# Fitting a minibinder to a LytTR-type domain

A proline lay in a surface loop of the target, flanked by a phenylalanine and a lysine and close to a patch of hydrophobic side chains. The target was an HTH LytTR-type domain-containing protein from Cytophagales, possibly a single domain of it, and the binder was a 72-residue minibinder. All structures and changes in binding described here were computed, and none was checked by experiment.

Target sequence: MKQTSISIGGRQNVNPKEVIRLQADINYTRVFLADGKKILVATTLKEIEIRFSAFPKFVRINKSVIINIDCIKYINDEQIIFQNGETLTPSRRRKKAFFAIYHH

Starting binder: MTMRQFKAAIAGQQVEKFLLGFPTKGEQDRIRSKLQVFLDKMAAAGSDAEYEKHRDQLTAAMVKAKEERERQ

Modelled complex:
Amino acid sequence: MKQTSISIGGRQNVNPKEVIRLQADINYTRVFLADGKKILVATTLKEIEIRFSAFPKFVRINKSVIINIDCIKYINDEQIIFQNGETLTPSRRRKKAFFAIYHH
Amino acid sequence: MTMRQFKAAIAGQQVEKFLLGFPTKGEQDRIRSKLQVFLDKMAAAGSDAEYEKHRDQLTAAMVKAKEERERQ
């Protein structure tokens, strides 16, 4: 079954299965796609979180980052490693909370 | 806990957050019971393909519930 496109602002849509994470910058949100491409939009991470609320694979792990947990290949002590080889090193505070779920 | 079990647990947390957008506890409870079937199947999945099937069913049910609320 094909997923419905979701608007991320600027008349741009994404297929949720193609998004691996979203990262807030000062004035923009950077959308990281599975193929390595990045999209910049002016839409806030808070607004995007609302738009993605029916997709339980998207988790806001801190003020700056939403991740797609279905794109996680594995997690080690330092990093989240995504299926496409990209990595994310979360802040120490959020790392502890997030990884506590994983190790329990 | 396996990676699939971890992902299912996180999805369950996201479902509870999603339910807070509905106005009554009764409506939240009715929707939760429909969604829990898929969460349980995701947690019990024996392959990535089985997990993904039930995750897609969960998502479709959540999208439908959100659209019905927004039409009001």

The binder met the target mainly through helices 1 and 3. Helix 1 ran from the target's hydrophobic patch, including Ile75, Phe98, Ile101 and Tyr102, to the loop containing Pro56. Helix 3 lay along that loop and reached the target's Asp70. Each candidate carried one substitution and was compared with the parent sequence, meaning the best design up to that point.

## 1. Arginine 55 to lysine

The binder's Arg55, in helix 3, packed against the target's Asp70 and formed a salt bridge with it, while lying near the like-charged target Lys57. The lysine variant behaved as a compromised binder in the prediction.

Lysine kept the same contacts, so these did not explain the decline. Elsewhere, the binder's Glu52 came near the target's Asp70, a possible repulsion, and the start of helix 1 lost contacts with the target's Ile72 and Tyr102.

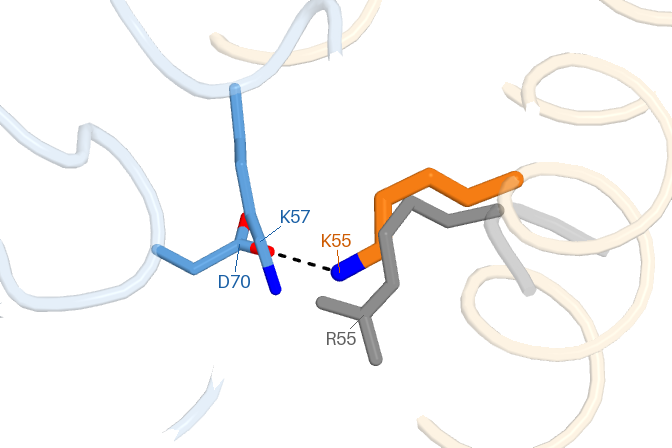
Arginine 55 to lysine beside target Lys57 and Asp70, with the old side chain in gray, the new one in orange and target residues in blue. Each close-up shows one of several predicted models, with close polar atoms joined by dashes; the text goes by what most predictions agree on, which may be fewer bonds.

## 2. Glutamine 13 to tyrosine

The binder's Gln13, in helix 1, only grazed the target's Ile101. Changing it to tyrosine seemed to do nothing to predicted binding.

The ring found no lasting partner, so its extra surface probably went unused. The binder's Lys7 also lost its hydrogen bond to the backbone of target Ile72. Glutamine stayed.

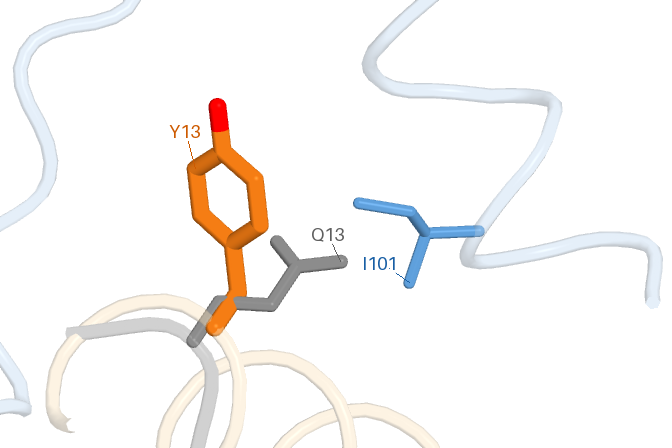
Glutamine 13 to tyrosine, shown with target Ile101.

## 3. Lysine 66 to leucine

In helix 3, the binder's Lys66 hydrogen-bonded to the target's Ser53 and to the backbone of its Ile50. All told, the leucine variant was predicted to bind more weakly.

Leucine merely brushed the target's Ser53 and Ala54. Shorter and unable to hydrogen-bond through its side chain, it apparently could not replace lysine at this polar spot.

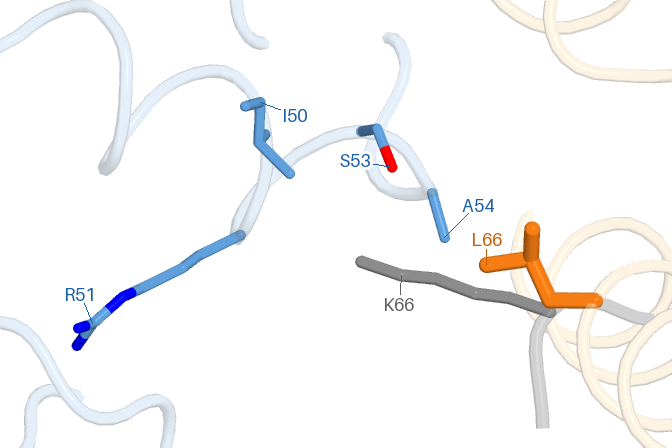
Lysine 66 to leucine, shown with target Ile50, Arg51, Ser53 and Ala54.

## 4. Leucine 58 to phenylalanine

The binder's Leu58, in helix 3, rested against the target's Pro56. The phenylalanine variant was modelled as a severely compromised binder.

The complex could not be placed with confidence, leaving no new contacts to interpret. The larger, rigid ring may have fitted poorly in the space leucine occupied.

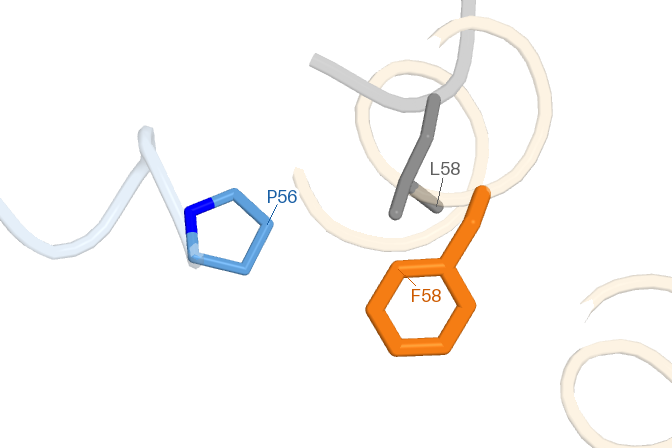
Leucine 58 to phenylalanine, shown with target Pro56.

## 5. Alanine 11 to methionine

The binder's Ala11, in helix 1, made only glancing contact with the target's Pro56 and Ile69. The change to methionine seemed to help predicted binding, and this candidate became the parent sequence.

Methionine packed against the target's Pro56, Lys57 and Ile69, and the binder's Tyr51 gained a hydrogen bond to target Asp70. The long, flexible side chain probably filled space that alanine had left empty, burying more nonpolar surface.

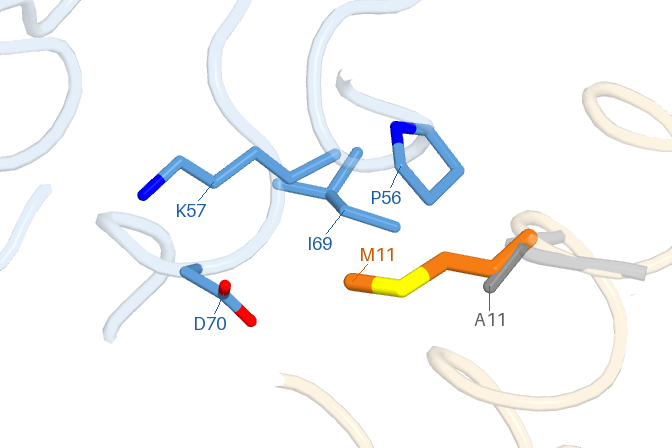
Alanine 11 to methionine, shown with target Pro56, Lys57, Ile69 and Asp70.

## 6. Methionine 1 to leucine

In the new parent sequence, Met1 lay in the binder's N-terminal loop against the target's Tyr102. Overall, the leucine variant was expected to bind no differently.

Leucine packed on the target's His104 instead. A chain end is often mobile, and this one may simply have traded one modest contact for another. Methionine was kept.

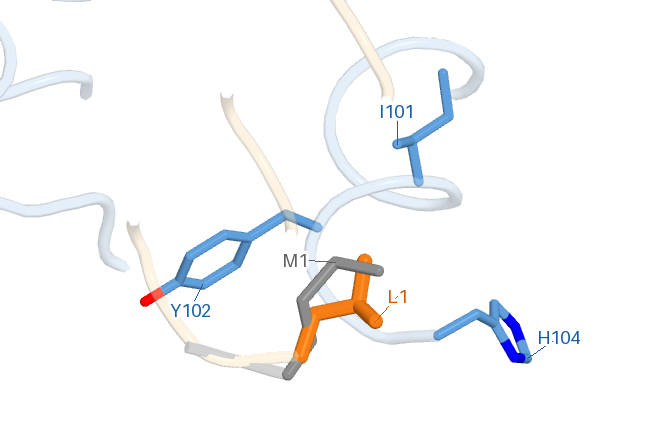
Methionine 1 to leucine, shown with target Ile101, Tyr102 and His104.

## 7. Phenylalanine 18 to methionine

The binder's Phe18, in helix 1, lay against the target's Ser53 and Ala54. The methionine variant behaved as a much poorer binder in the model.

Methionine made no stable contact, and the binder's Val63 came away from target Phe55. A broad, flat ring probably covered these small loop residues in a way that a slender chain could not.

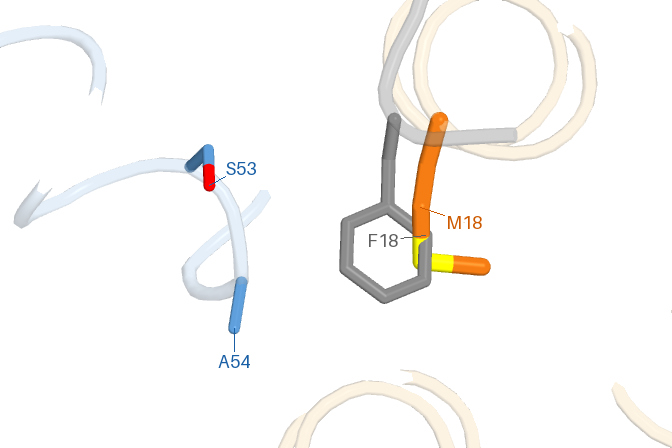
Phenylalanine 18 to methionine, shown with target Ser53 and Ala54.

## 8. Glutamine 14 to leucine

The binder's Gln14, in helix 1, packed on the target's Pro56 and Val59 and hydrogen-bonded to the backbone of its Phe58. The change to leucine seemed to hurt predicted binding badly.

No reliable arrangement of the complex emerged. Leucine lacks glutamine's amide, so it may have left a target backbone group covered but without a partner. Nonpolar neighbours do not always call for a nonpolar residue.

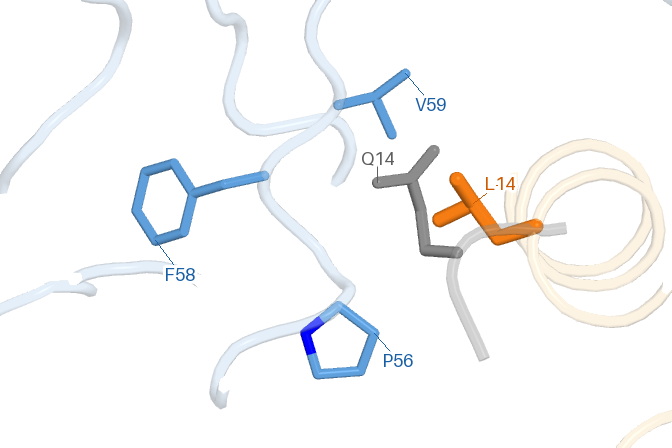
Glutamine 14 to leucine, shown with target Pro56, Phe58 and Val59.

## 9. Methionine 62 to serine

In helix 3, the binder's Met62 packed against the target's Ala54 and Pro56. On balance, the serine variant was computed to bind about as well as the parent sequence.

Serine hydrogen-bonded to the backbone of target Ala54, and the binder's Val15 gained contact with target Pro56. These gains plausibly offset the lost packing. The substitution was not carried forward.

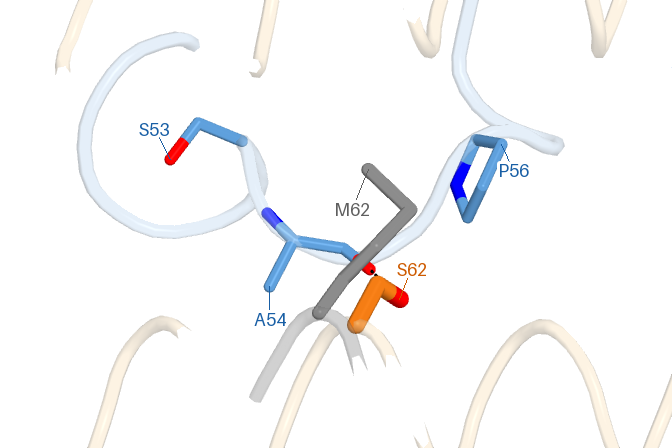
Methionine 62 to serine, shown with target Ser53, Ala54 and Pro56.

## 10. Phenylalanine 18 to tyrosine

This substitution added a hydroxyl to the binder ring that covered the target's Ser53 and Ala54. The variant was modelled as equivalent to the parent sequence.

Tyrosine kept both contacts, and its hydroxyl gained none. Set beside the methionine result, this suggested that the aromatic ring was what mattered. Phenylalanine remained.

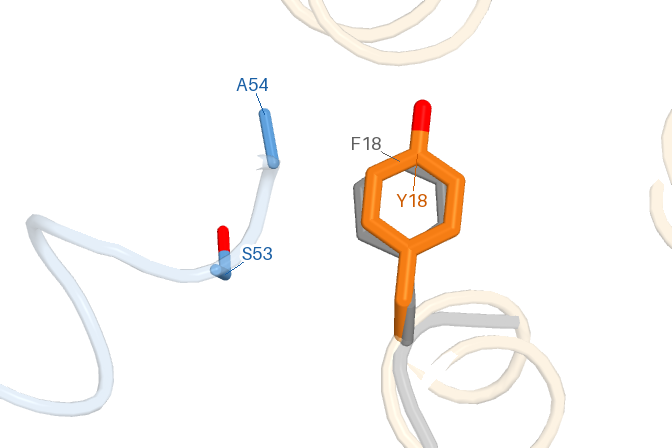
Phenylalanine 18 to tyrosine, shown with target Ser53 and Ala54.

## 11. Glutamine 13 to tyrosine, alongside Met11

The binder's Gln13 still only skimmed the target's Ile101 in the parent sequence carrying Met11. In this setting, the change to tyrosine seemed to hurt predicted binding.

Tyrosine again made no lasting contact, and the binder's Met3 lost its packing on target Tyr102. The ring offered no evident benefit in either background, though the contacts did not clearly explain why the outcomes differed.

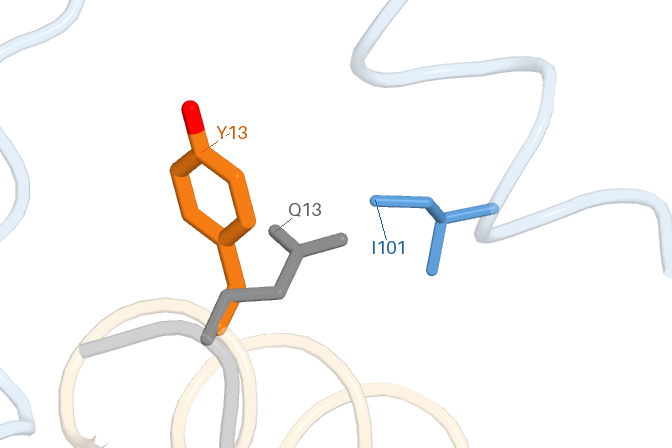
Glutamine 13 to tyrosine in the Met11 background, shown with target Ile101.

## 12. Methionine 1 to isoleucine

The binder's terminal Met1 leaned on the target's Tyr102. All told, the isoleucine variant showed no predicted difference in binding, and the parent sequence stood.

Isoleucine touched both Ile101 and Tyr102 of the target, but the binder's Met3 left target Tyr102 and its Ile10 left target Val59. As with leucine, contacts appeared to be redistributed without net gain.

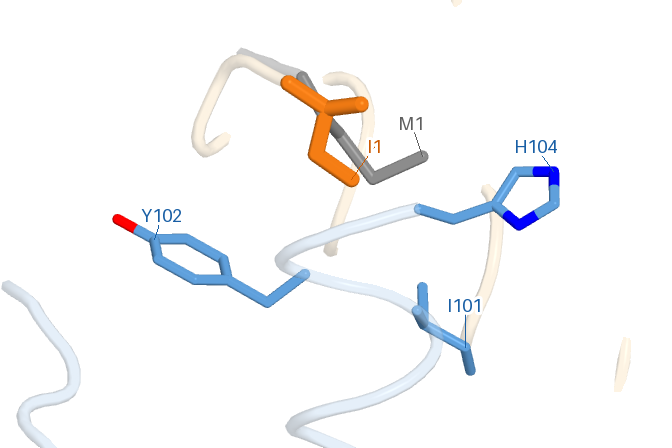
Methionine 1 to isoleucine, shown with target Ile101, Tyr102 and His104.

## 13. Isoleucine 10 to histidine

The binder's Ile10, in helix 1, nestled among the target's Val59, Ile69, Phe98 and Ile101. The histidine variant behaved like the parent sequence in the prediction and was not adopted.

Histidine gave up target Val59 and Ile69 but still packed on Phe98 and Ile101, and it hydrogen-bonded to the Phe98 backbone. The binder's Ala9 also met target Ile101. The new bond may have compensated for reduced hydrophobic contact.

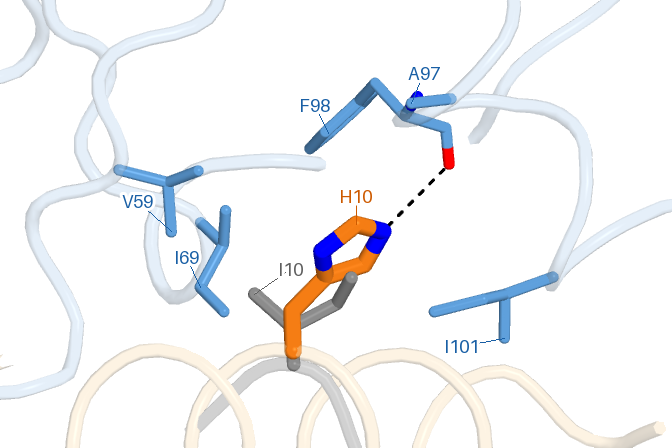
Isoleucine 10 to histidine, shown with target Val59, Ile69, Ala97, Phe98 and Ile101.

## 14. Leucine 58 to alanine

This substitution shortened the binder side chain that rested on the target's Pro56. It seemed to do great harm to predicted binding.

Alanine had no steady contact with the target. Its methyl group was probably too short to reach the proline, leaving a gap where leucine had packed.

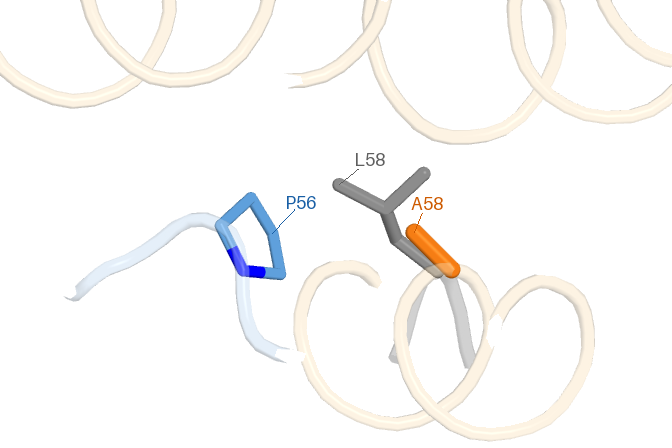
Leucine 58 to alanine, shown with target Pro56.

## 15. Leucine 58 to phenylalanine, alongside Met11

The binder's Leu58 now shared the target's Pro56 with Met11, which had been absent when phenylalanine was first tried. Overall, this variant was predicted to bind far more weakly.

The ring did pack on the proline, but the binder's Phe18 lost target Ser53 and Ala54, and its Val63 lost target Phe55. The extra bulk may have pushed neighbouring residues off the loop. With alanine also faring badly, the position appeared to need a closely matched size.

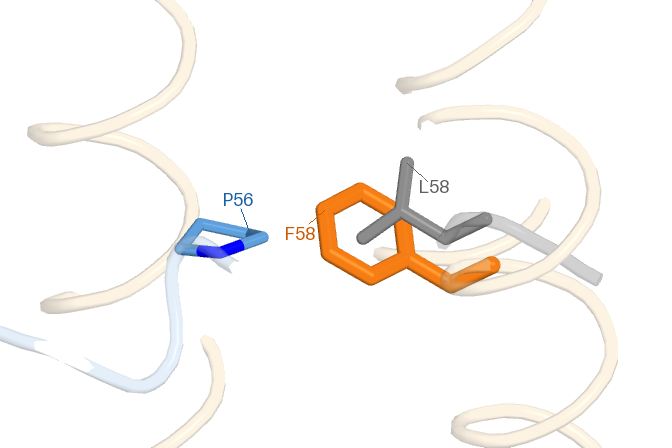
Leucine 58 to phenylalanine in the Met11 background, shown with target Pro56.

## 16. Isoleucine 10 to phenylalanine

Here a large nonpolar ring replaced the binder's Ile10, which packed on the target's Val59, Ile69, Phe98 and Ile101. The variant was modelled as a compromised binder.

Phenylalanine kept all these partners, but the binder's Met3 lost target Ile72 and Tyr102. The ring may have shifted the start of helix 1 without offering the compensating hydrogen bond of the smaller histidine.

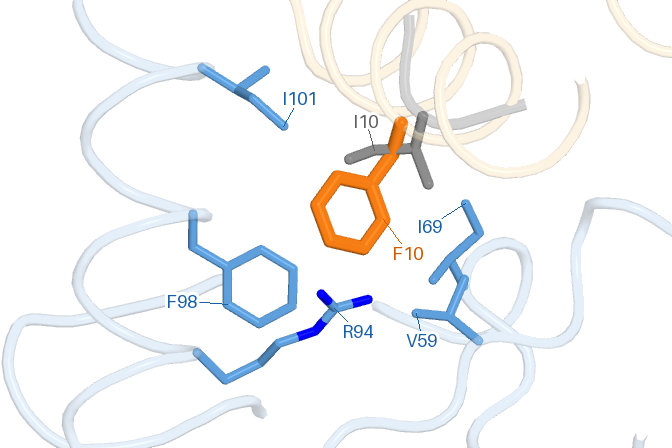
Isoleucine 10 to phenylalanine, shown with target Val59, Ile69, Arg94, Phe98 and Ile101.

## 17. Lysine 7 to leucine

In the parent sequence, the binder's Lys7, in helix 1, packed against the target's Ile69. The change to leucine seemed to weaken predicted binding.

Leucine preserved that contact, but the binder's Met3 left target Ile72 and its Tyr51 lost the hydrogen bond to target Asp70. A long, positively charged side chain may have better suited this border between nonpolar and acidic surface.

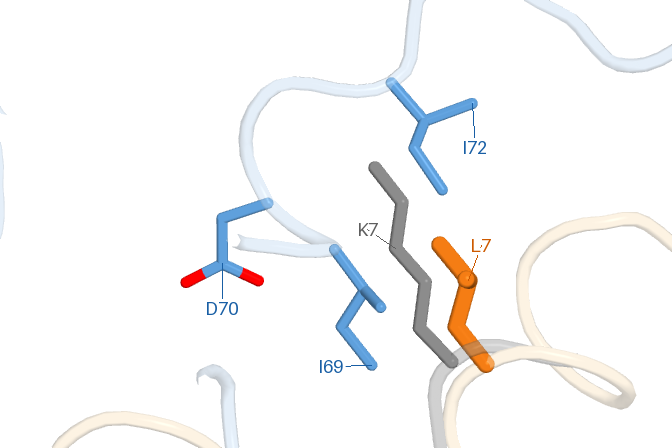
Lysine 7 to leucine, shown with target Ile69, Asp70 and Ile72.

## 18. Tyrosine 51 to arginine

The binder's Tyr51, in helix 3, hydrogen-bonded to the target's Asp70. Taken together, the predictions had the arginine variant binding more weakly.

Despite its complementary charge, arginine formed no lasting contact. New interactions appeared elsewhere, including a salt bridge from binder Asp56 to target Lys17, but apparently did not make up the loss. The rigid tyrosine probably placed its hydrogen-bond donor more reliably.

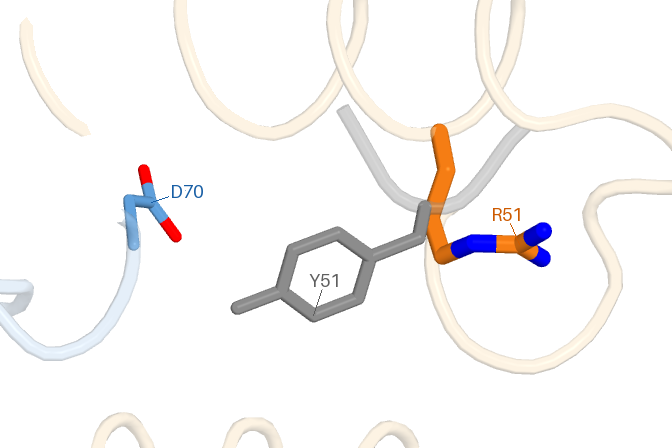
Tyrosine 51 to arginine, shown with target Asp70.

## 19. Arginine 55 to glutamate

This substitution reversed the charge of the binder's Arg55, which packed on the target's Asp70 and formed a salt bridge with it. The variant behaved as an improved binder in the prediction and became the parent sequence.

Glutamate bridged to the target's Lys57, although it lay near the like-charged Asp70. The binder's Glu52 and Asp56 also formed salt bridges with target Lys17, while some helix 1 packing was lost. A more acidic helix 3 probably complemented the target's lysines, consistent with the poor showing of lysine at this position.

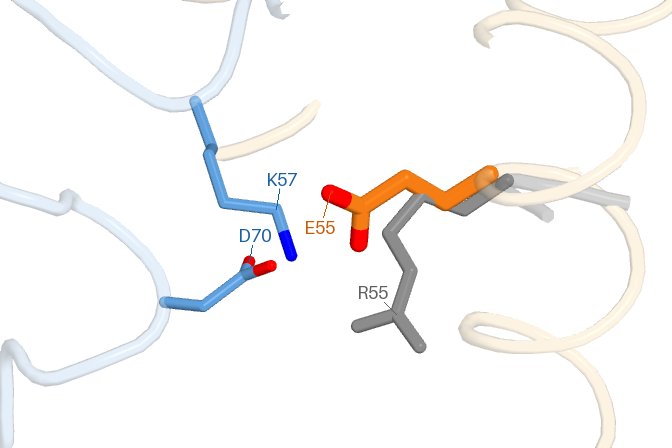
Arginine 55 to glutamate, shown with target Lys57 and Asp70.

## The resulting design

The best design carried two substitutions, alanine 11 to methionine and arginine 55 to glutamate. It was predicted to be a far better binder than the starting design, with a confidently modelled interface.

Final binder: MTMRQFKAAIMGQQVEKFLLGFPTKGEQDRIRSKLQVFLDKMAAAGSDAEYEKHEDQLTAAMVKAKEERERQ

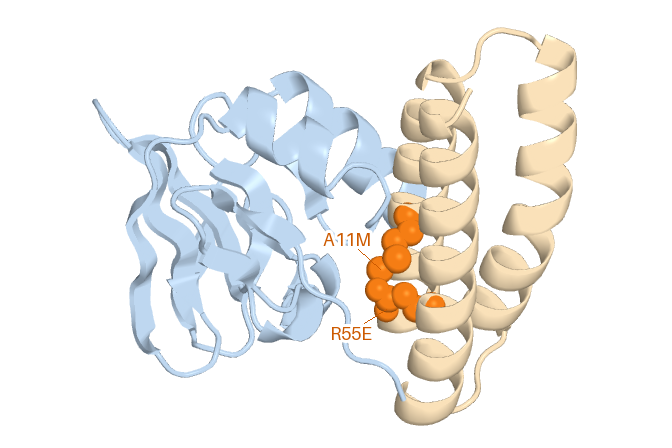
The final complex, with the target in pale blue, the binder in pale orange and the side chains that differ from the start as orange spheres.

## What the target wanted from a binder

The predictions favored close packing around the target's Pro56 loop. On the binder, this meant methionine at 11, leucine at 58, an aromatic ring at 18, and polar side chains that could reach the target backbone, namely glutamine at 14 and lysine at 66.

At the target's hydrophobic patch, binder Phe6 and Ile10 supplied packing, although Phe6 was never varied and histidine could stand in at 10. Nearby, lysine at binder position 7 and tyrosine at 51 were preferred to the replacements tried. Helix 3 did best with glutamate at 55, which paired with target Lys57 while binder Glu52 and Asp56 met target Lys17. Binder positions 1 and 62 tolerated the substitutions tested.

The predictions argued most strongly against shrinking or enlarging binder Leu58, removing the ring at 18, or replacing the amide at 14 with leucine. They also disfavored leucine at 7 or 66 and phenylalanine at 10, and gave no support to tyrosine at 13. Added bulk was favored where it appeared to fill a gap without disturbing the packing and hydrogen bonds around it.